An arginine stands out from a helix of the target, an acylphosphatase from Beijerinckiaceae. It has a tryptophan for a neighbor, a short loop just beyond, and strands running alongside. What should an antibody Fv offer such a surface? Every structure and binding outcome here comes from computation, and none from measurement.

The target sequence: MTGAKWIVRVRIGGRVQGVGFRAWTEKEANARGIEGWVRNRSNGEVEALFAGPRDAVEALCAACWRGPAHAWVESVEIVEADAATLGGRSVGSGFRQIATI

The starting Fv: VH: EVQLQESGPSLVKPSQTLSLTCSVTGDSVTKNDWSWIRKFPGNKLEYMGYIMGLGFTIYHPSLKSRISITRDTSKNQYYLQLNSVTTEDTATYYCASLNDGVWGAGTTVTVSS VL: DIVLTQSPATLSVTPGDSVSLSCRASQSVYSKLHWYQQKSHESPRLLIKYASSLQSGIPSRFSGSGSGTDFTLSINSVETEDFGMYFCQQRYSVLDTFGGGTKLEIK

Backbone model:
Amino acid sequence: MTGAKWIVRVRIGGRVQGVGFRAWTEKEANARGIEGWVRNRSNGEVEALFAGPRDAVEALCAACWRGPAHAWVESVEIVEADAATLGGRSVGSGFRQIATI
Amino acid sequence: EVQLQESGPSLVKPSQTLSLTCSVTGDSVTKNDWSWIRKFPGNKLEYMGYIMGLGFTIYHPSLKSRISITRDTSKNQYYLQLNSVTTEDTATYYCASLNDGVWGAGTTVTVSS
Amino acid sequence: DIVLTQSPATLSVTPGDSVSLSCRASQSVYSKLHWYQQKSHESPRLLIKYASSLQSGIPSRFSGSGSGTDFTLSINSVETEDFGMYFCQQRYSVLDTFGGGTKLEIK
């Protein structure tokens, strides 16, 4: 049985678009067994939803303050989310990039 | 603007627990990452760890067995506990918002019999 | 841990001189290197973020350059209020590390 998953929504500000942030996030999440998604926001932020074991989610949130090599991260806002925000997720769907909004 | 102030004892005996408080004004302790750093005699700086807005903690591996960073959101404070101190823990301790580059003035703690 | 090596340990200058302080990282930190000034009995003061981004309120005589492993803090026309300790900080790894510092003193 899958252990309880912790779900957070993350908003990342700074010079974070156009620097490979989404691809970096996807790679890091998959390496940690984290499900969810990442997207650009039209306001310049990167937004993500992380679902997984608490320790793994915490580690990925900490890693977001660093980001990919060329990112300049100035803010990381984290809020808890519930399973309803995962929408459309199925077993084995992993972590993916989704459309900009 | 964001301001941080350390408080706590200036003298702690070996084997006891060092407990420090950081008071935060100008920002909520729930919205940023809040760090503890120490400066040893000889000016070497060590990043001890931090607490994130939801209470996540990241600790330096060398301290992980004896460090605890916690917070009290109602007082807008966060805390350092360092167990089982020795004279090698004598240092000036700083709280900081390193993402903002803002540090407290520091508090010197001596560990001595 | 990523080791940051600063040189020289001490730099003696006359006001009006221009100087450069070095920070070298044991592995690439890309541009995730920051510079602080710390005067006696004061909190560290952030000067430069991301190798070259001058912080608000810092005089334009300060500048930073470099990427990867080699970084430089430059002070053009040193003023008497500039002497003190300067240290670099990397924020590439999950836990920051700091250089040993360069003391800038008046000749």
């Amino acid at each position: 049985m899958t252990g309880a998953k912790w779900i957070v929504r993350v908003r990342i500000g700074g010079r974070v678009q156009g620097v490979g942030f989404r691809a970096w996030t996807e790679k890091e999440a998959n390496a940690r067994g984290i499900e969810g998604w990442v997207r650009n926001r039209s306001n310049g932020e990167v937004e993500a939803l992380f679902a997984g074991p608490r320790d793994a989610v915490e580690a990925l949130c900490a890693a977001c303050w660093r980001g990919p090599a060329h990112a300049w991260v100035e803010s990381v806002e984290i809020v808890e989310a519930d399973a309803a925000t995962l929408g459309g997720r199925s077993v084995g769907s992993g972590f993916r990039q989704i459309a900009t909004i | 603007e964001v301001q941080l102030q350390e408080s706590g004892p200036s003298l702690v005996k070996p084997s006891q627990t060092l407990s420090l408080t950081c008071s935060v004004t100008g920002d909520s302790v729930t919205k940023n990452d809040w760090s503890w750093i120490r400066k040893f005699p000889g000016n070497k700086l060590e990043y001890m760890g931090y607490i994130m807005g939801l209470g996540f903690t990241i600790y330096h591996p060398s301290l992980k067995s004896r460090i605890s960073i916690t917070r009290d959101t109602s007082k807008n404070q966060y805390y350092l506990q360092l167990n089982s101190v020795t004279t090698e823990d004598t240092a000036t301790y700083y709280c900081a918002s390193l993402n903002d580059g803002v540090w407290g003035a520091g508090t010197t703690v001596t560990v001595s019999s | 841990d990523i080791v940051l090596t600063q040189s020289p340990a001490t730099l003696s200058v006359t006001p009006g001189d221009s100087v450069s302080l070095s920070c070298r990282a044991s592995q690439s930190v890309y541009s995730k290197l920051h510079w602080y000034q710390q005067k006696s009995h004061e909190s560290p003061r952030l000067l430069i973020k991301y190798a070259s981004s001058l912080q608000s309120g810092i005089p334009s005589r300060f500048s930073g350059s470099g990427s990867g492993t080699d970084f430089t803090l430059s002070i053009n026309s040193v003023e008497t209020e500039d002497f003190g300790m300067y240290f670099c900080q990397q924020r590439y790894s999950v836990l920051d590390t700091f250089g040993g510092g360069t003391k800038l003193e008046i000749k």

Numbering runs sequentially along each chain, with no antibody scheme. Binder residues carry VH or VL, and unprefixed residues are the target's. That arginine is R66, and the tryptophan is W65. Each trial modifies the running best, initially the starting Fv, and is compared with it.

## Trial 1

Does VH L54A + VL Y30W compromise predicted recognition of the target? Yes, severely. VH L54, in CDR-H2, rests against the strand residues W6, I78 and V79, while VL Y30, in CDR-L1, lies on loop residue A69. The variant has no reliable pose, so its contacts are unknown. Alanine may be too short to cover the hydrophobic patch, or tryptophan too bulky for the loop; the pair cannot tell us which.

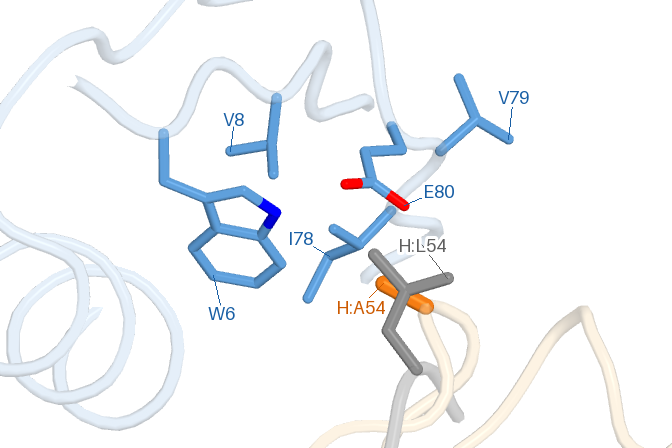
VH L54A near target W6, I78 and V79, with the old side chain gray, the new one orange and target residues blue. Each close-up shows one of several predicted models, with close polar atoms joined by dashes; only those that persist from model to model count as bonds in the text.

## Trial 2

What is the verdict on VH M52Y + VL Y30R: tighter, looser or the same? Much looser, by prediction. VH M52 in CDR-H2 meets C61 and A62 on the helix, and VL Y30 covers A69. Both mutations bring more polar groups to largely nonpolar contacts, which could be costly. With no dependable placement for the variant, we cannot blame either one.

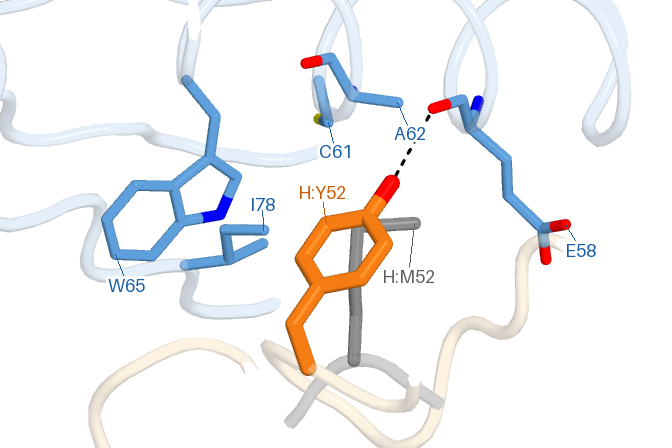
VH M52Y beside target C61, A62, W65 and I78.

## Trial 3

Is VH F56D worth synthesizing if we want tighter binding? No, it is predicted to bind far worse. This CDR-H2 phenylalanine lies across W6, E58 and C61, spanning strand and helix. The variant's position is uncertain, but aspartate presumably gives up that broad nonpolar cover and sets a negative charge near the acidic E58.

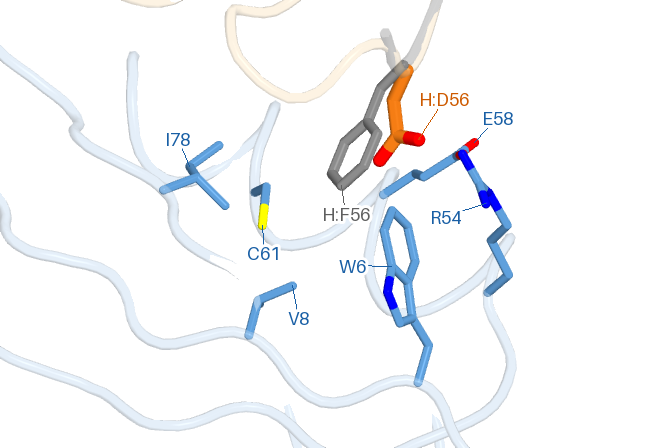
VH F56D laid onto the earlier design's pose, near target W6, E58 and C61.

## Trial 4

So if we introduce VH F56K + VL Y50I, does predicted binding go down? Yes, it drops steeply. Besides the VH F56 ring, we remove a CDR-L2 tyrosine that leans on W72 and hydrogen bonds to the V73 backbone. Isoleucine cannot make that bond, and lysine has no flat face to offer W6. Either loss could matter, and no trustworthy pose emerges.

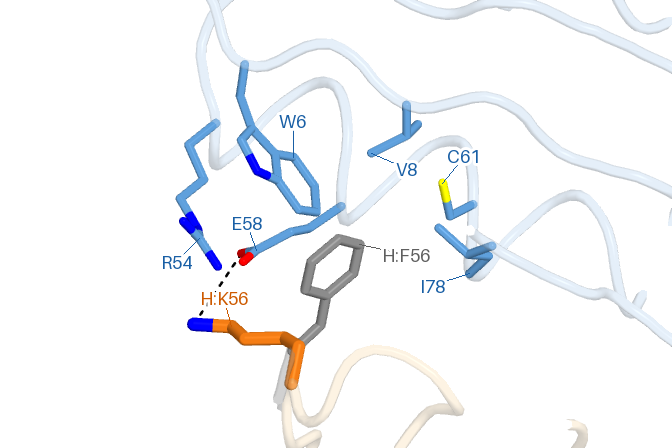
VH F56K near target W6, E58, C61 and I78.

## Trial 5

Does VH Y50Q + VL Y50K compromise recognition? Yes, the predicted loss is large. These are different tyrosines: VH Y50, in CDR-H2, only grazes A62, while VL Y50 engages W72 and V73. The variant cannot be placed with confidence. The better-connected VL tyrosine is the natural suspect, though the VH ring might support its own loop.

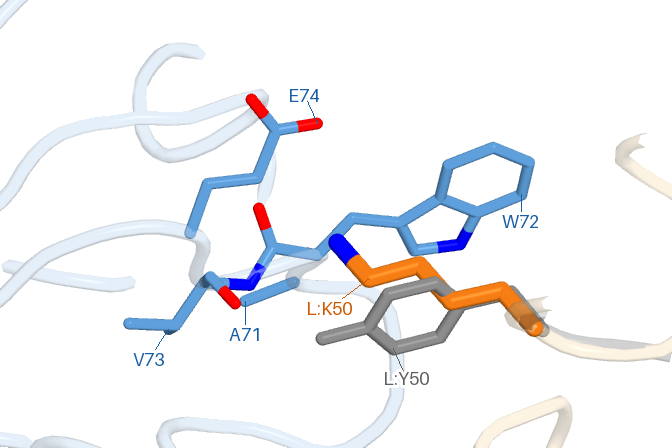
VL Y50K laid onto the earlier design's pose, beside target W72 and V73.

## Trial 6

Is VL R91S tighter, looser or the same? Far looser, in the prediction. VL R91, in CDR-L3, hydrogen bonds to R66 through its backbone while holding its own positive charge close by. Serine should relieve the repulsion and could keep a backbone bond, yet the variant finds no convincing pose. The contacts do not explain this result.

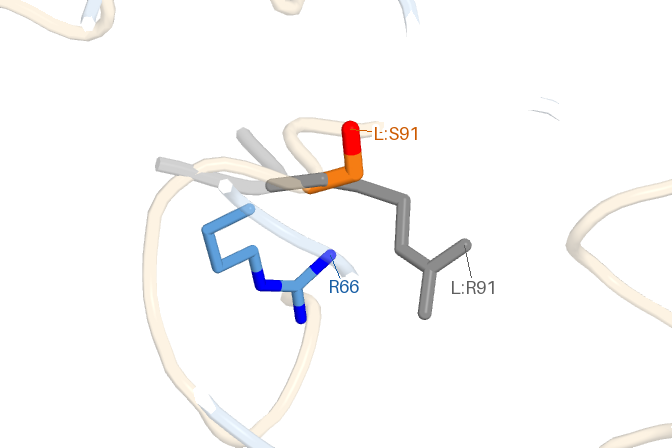
VL R91S next to target R66.

## Trial 7

Would VL D96S be worth making for tighter binding? No, it is expected to bind worse. VL D96, in CDR-L3, forms a salt bridge with R66, whereas serine makes no consistent contact with the target. The backbone hydrogen bonds from VL R91 and VL S93 to R66 also vanish. The carboxylate therefore seems to hold the arginine where the rest of the loop can reach it.

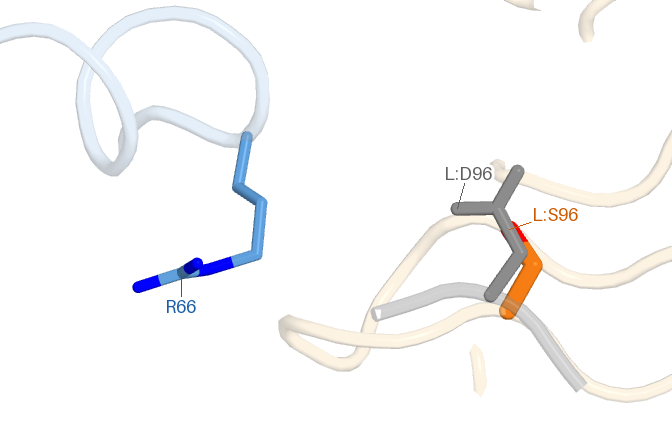
VL D96S next to target R66.

## Trial 8

If we introduce VL S53T + VL R91S, does binding fall? Yes, it is predicted to fall sharply. VL S53 in CDR-L2 touches W72, and VL R91 sits by R66; where their replacements lie is unresolved. Since VL R91S alone already carries a large penalty in this design, we learn little about threonine's extra methyl group.

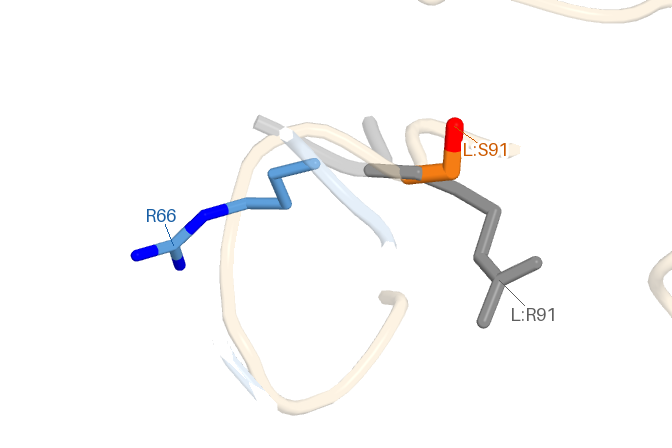
The VL R91S mutation of this pair, with target R66.

## Trial 9

Does VH F56K on its own compromise recognition? Yes, predicted recognition suffers. Lysine stays against E58 but leaves W6 and C61, and it makes no salt bridge despite the opposite charge. VH L54 gains contact with E58, while VH D33 loses its hydrogen bond and packing with W65. Apparently a flexible charged chain is a poor substitute for the ring. The loss is milder than in trial 4, suggesting that VL Y50I adds a cost there.

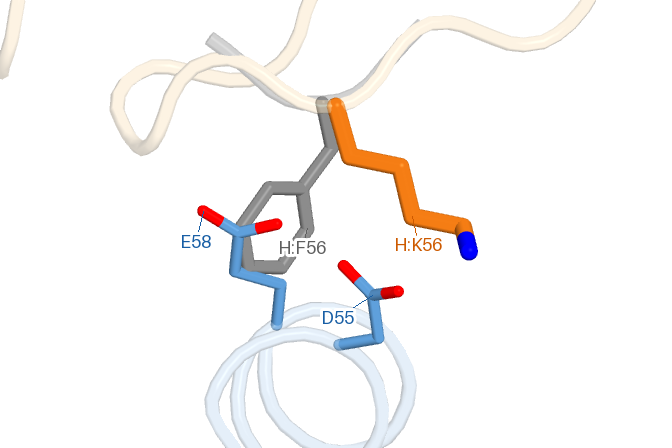
VH F56K near target D55 and E58, with the old binder laid onto the new pose.

## Trial 10

How should we call VL Y30E + VL D96N: tighter, looser or the same? The prediction is much looser. Glutamate replaces the ring over A69, and asparagine keeps aspartate's shape but lacks the charge that pairs with R66. No pose is credible enough to inspect. The result fits a need for an acid at VL 96, although VL Y30E may share the blame.

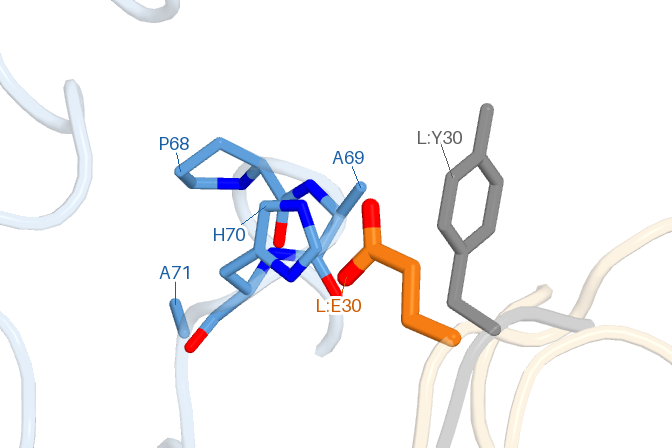
VL Y30E laid onto the earlier design's pose, near target P68, A69 and H70.

## Trial 11

Is VH M52L + VL V94I worth synthesizing? Yes, probably, as predicted binding improves. VH L52 keeps methionine's contact with A62 but loses C61. In CDR-L3, VL I94 retains valine's backbone hydrogen bond to R66 and now reaches A62 too. Elsewhere, VH D33 loses its hydrogen bond to W65. Extra nonpolar cover on the helix may outweigh these losses, but neither mutation is tested alone. Both enter the running best.

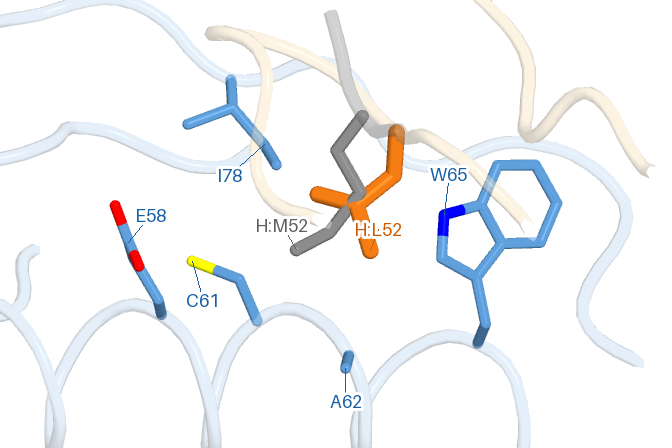
VH M52L beside target C61, A62 and W65.

## Trial 12

So with VH F56S + VL R91N, does predicted binding go down? Yes, a long way. In the running best, VH F56 rests only on E58, and VL R91 still makes its backbone bond to R66. Both replacements are smaller and polar, and the modelled complex becomes unreliable. Lost bulk is a plausible cause, but we cannot assign it to either site.

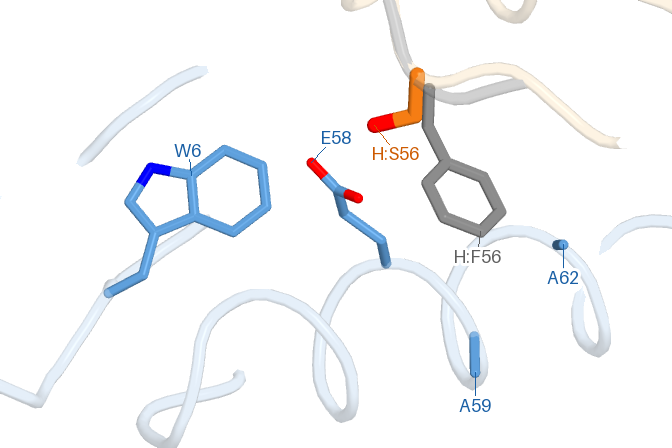
VH F56S laid onto the earlier design's pose, near target W6, E58 and A62.

## Trial 13

Does VH L52F + VL S31E compromise recognition? No, predicted recognition improves. Where leucine meets only A62, VH F52 reaches C61, A62, W65 and I78, and VH F56 gains I78 as well. In CDR-L1, VL S31 by now only brushes W72. Glutamate packs against it, hydrogen bonds to H70 and W72, and forms a salt bridge with R15.

Both changes make chemical sense: a ring fills nonpolar space between helix and strand, and a longer acidic side chain reaches polar partners on the loops. We cannot divide the credit, and both are carried forward.

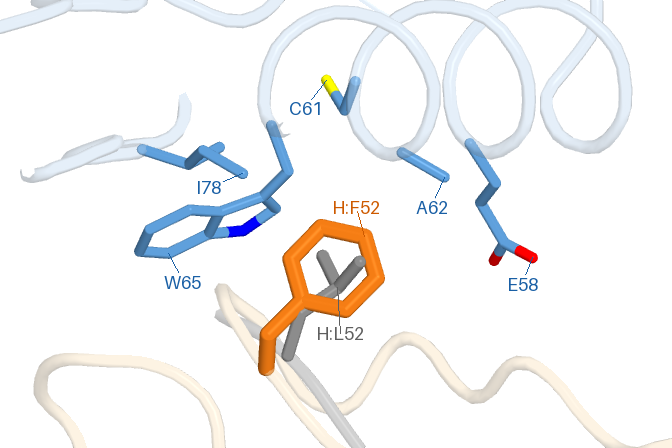
VH L52F among target C61, A62, W65 and I78.

## Trial 14

What is the verdict on VL R91Y? Looser, according to the prediction. Tyrosine removes the like charge, packs on R66 and hydrogen bonds to it, while VL I94 gains A63. However, the old backbone bond at VL 91 goes, VH N99 loses packing on E74, and VL E31 loses packing on W72. Perhaps accommodating the ring shifts the Fv, so that an attractive local contact costs more elsewhere.

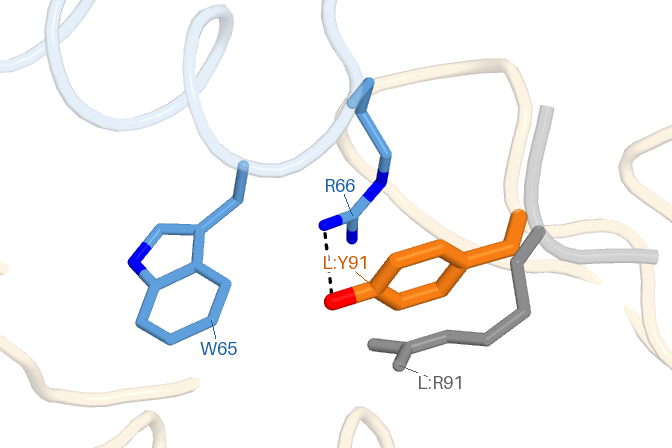
VL R91Y beside target W65 and R66.

## Trial 15

Is VH D33L worth making for tighter binding? Yes, it is predicted to bind better. This CDR-H1 position lies against W65 before and after, so the gain probably reflects the character of the contact. Aspartate's hydrogen bond to W65 disappeared in trial 11, leaving a charge beside an aromatic ring. Leucine should suit that surface and be easier to remove from water. It joins the running best.

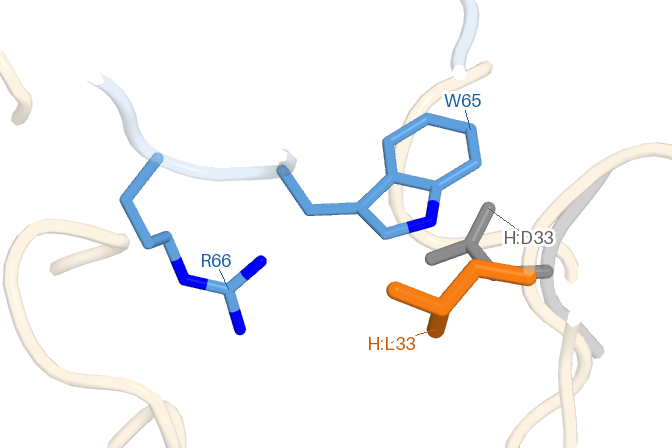
VH D33L beside target W65 and R66.

## Trial 16

If we introduce VL R91S + VL Y92A, does binding go down? No, predicted binding holds about steady. At this stage VL R91 has no backbone bond to R66, only a nearby like charge, and its neighbor VL Y92 scarcely touches that residue. Serine and alanine both just skim R66, and VL E31 loses its bond to H70.

Why the contrast with trial 6? The improved interface may depend less on VL R91, or VL Y92A may compensate. The running best stays unchanged.

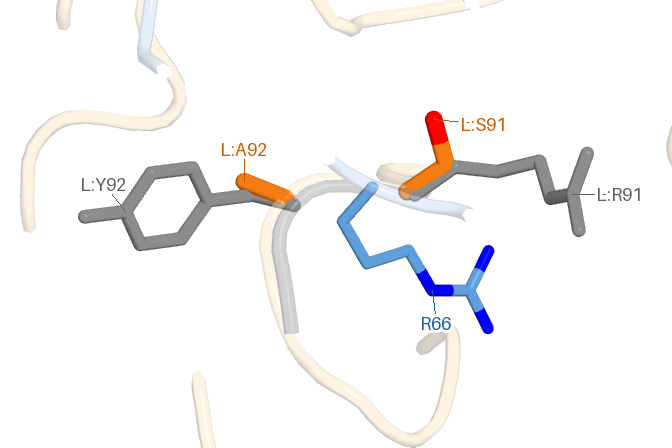
VL R91S + VL Y92A near target R66.

## Trial 17

Does VH F56S compromise predicted recognition? Yes, it does. Phenylalanine now covers W6, E58, C61 and I78, of which serine keeps only E58. VH L54 also loses V79, and VL E31 loses its hydrogen bond to H70. As with aspartate and lysine, a polar replacement seems unable to do the ring's job of joining helix and strand contacts.

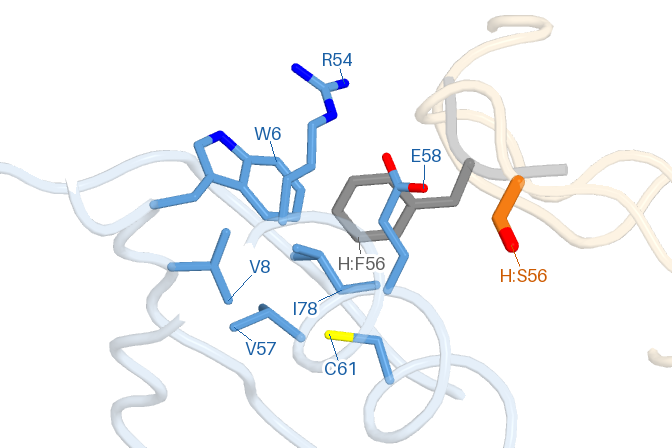
VH F56S near target W6, E58, C61 and I78.

## Trial 18

Is VL S93D tighter, looser or the same? About the same, as modelled. We might expect an acid near R66 to help, but this CDR-L3 position hydrogen bonds to the arginine through its backbone, both before and after. No salt bridge appears, so the side chain seems to contribute little. The running best keeps serine.

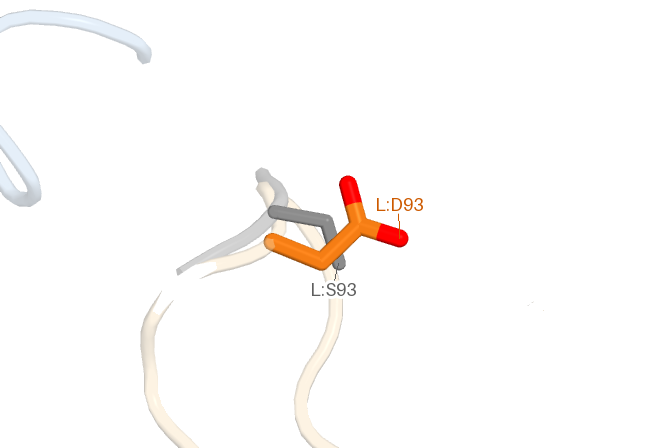
VL S93D, with no target residue close enough to be drawn.

## What the target wants

The best design overall comes from trial 15 and is predicted to bind far better than the start, with a confidently modelled interface. It carries VH D33L + VH M52F + VL S31E + VL V94I.

Its sequence: VH: EVQLQESGPSLVKPSQTLSLTCSVTGDSVTKNLWSWIRKFPGNKLEYMGYIFGLGFTIYHPSLKSRISITRDTSKNQYYLQLNSVTTEDTATYYCASLNDGVWGAGTTVTVSS VL: DIVLTQSPATLSVTPGDSVSLSCRASQSVYEKLHWYQQKSHESPRLLIKYASSLQSGIPSRFSGSGSGTDFTLSINSVETEDFGMYFCQQRYSILDTFGGGTKLEIK

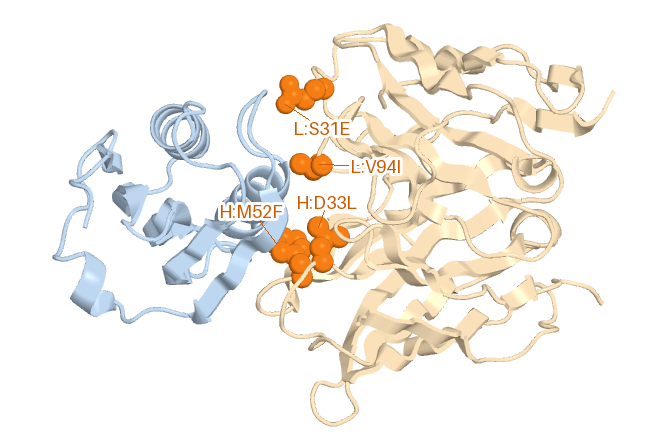
The whole final complex, with the target pale blue, the binder pale orange and side chains that differ from the start as orange spheres.

On the VH side, the predictions favor nonpolar cover: leucine at VH 33 against W65, and phenylalanines at VH 52 and VH 56 between helix and strands. VH L54 extends that cover over W6, I78, V79 and E80, and VL I94 adds to it at A62.

On the VL side, they favor acids with a partner in reach. VL D96 pairs with R66, supported by backbone bonds from VL S93 and VL I94, while VL E31 engages R15, H70 and W72. The tyrosines VL Y30, over A69 and H70, and VL Y50, on W72, look worth keeping, though each is changed only in pairs. Hydrogen bonds from VL K32 to the R66 and P68 backbones and from VH N99 to the E74 backbone go untested, as does a salt bridge from framework residue VL K49 to E74.

The predictions argue against polar or charged replacements at VH 56 and against neutralizing VL D96. They also advise caution at VL R91, where the like charge looks like an obvious flaw, yet no replacement tried improves predicted binding.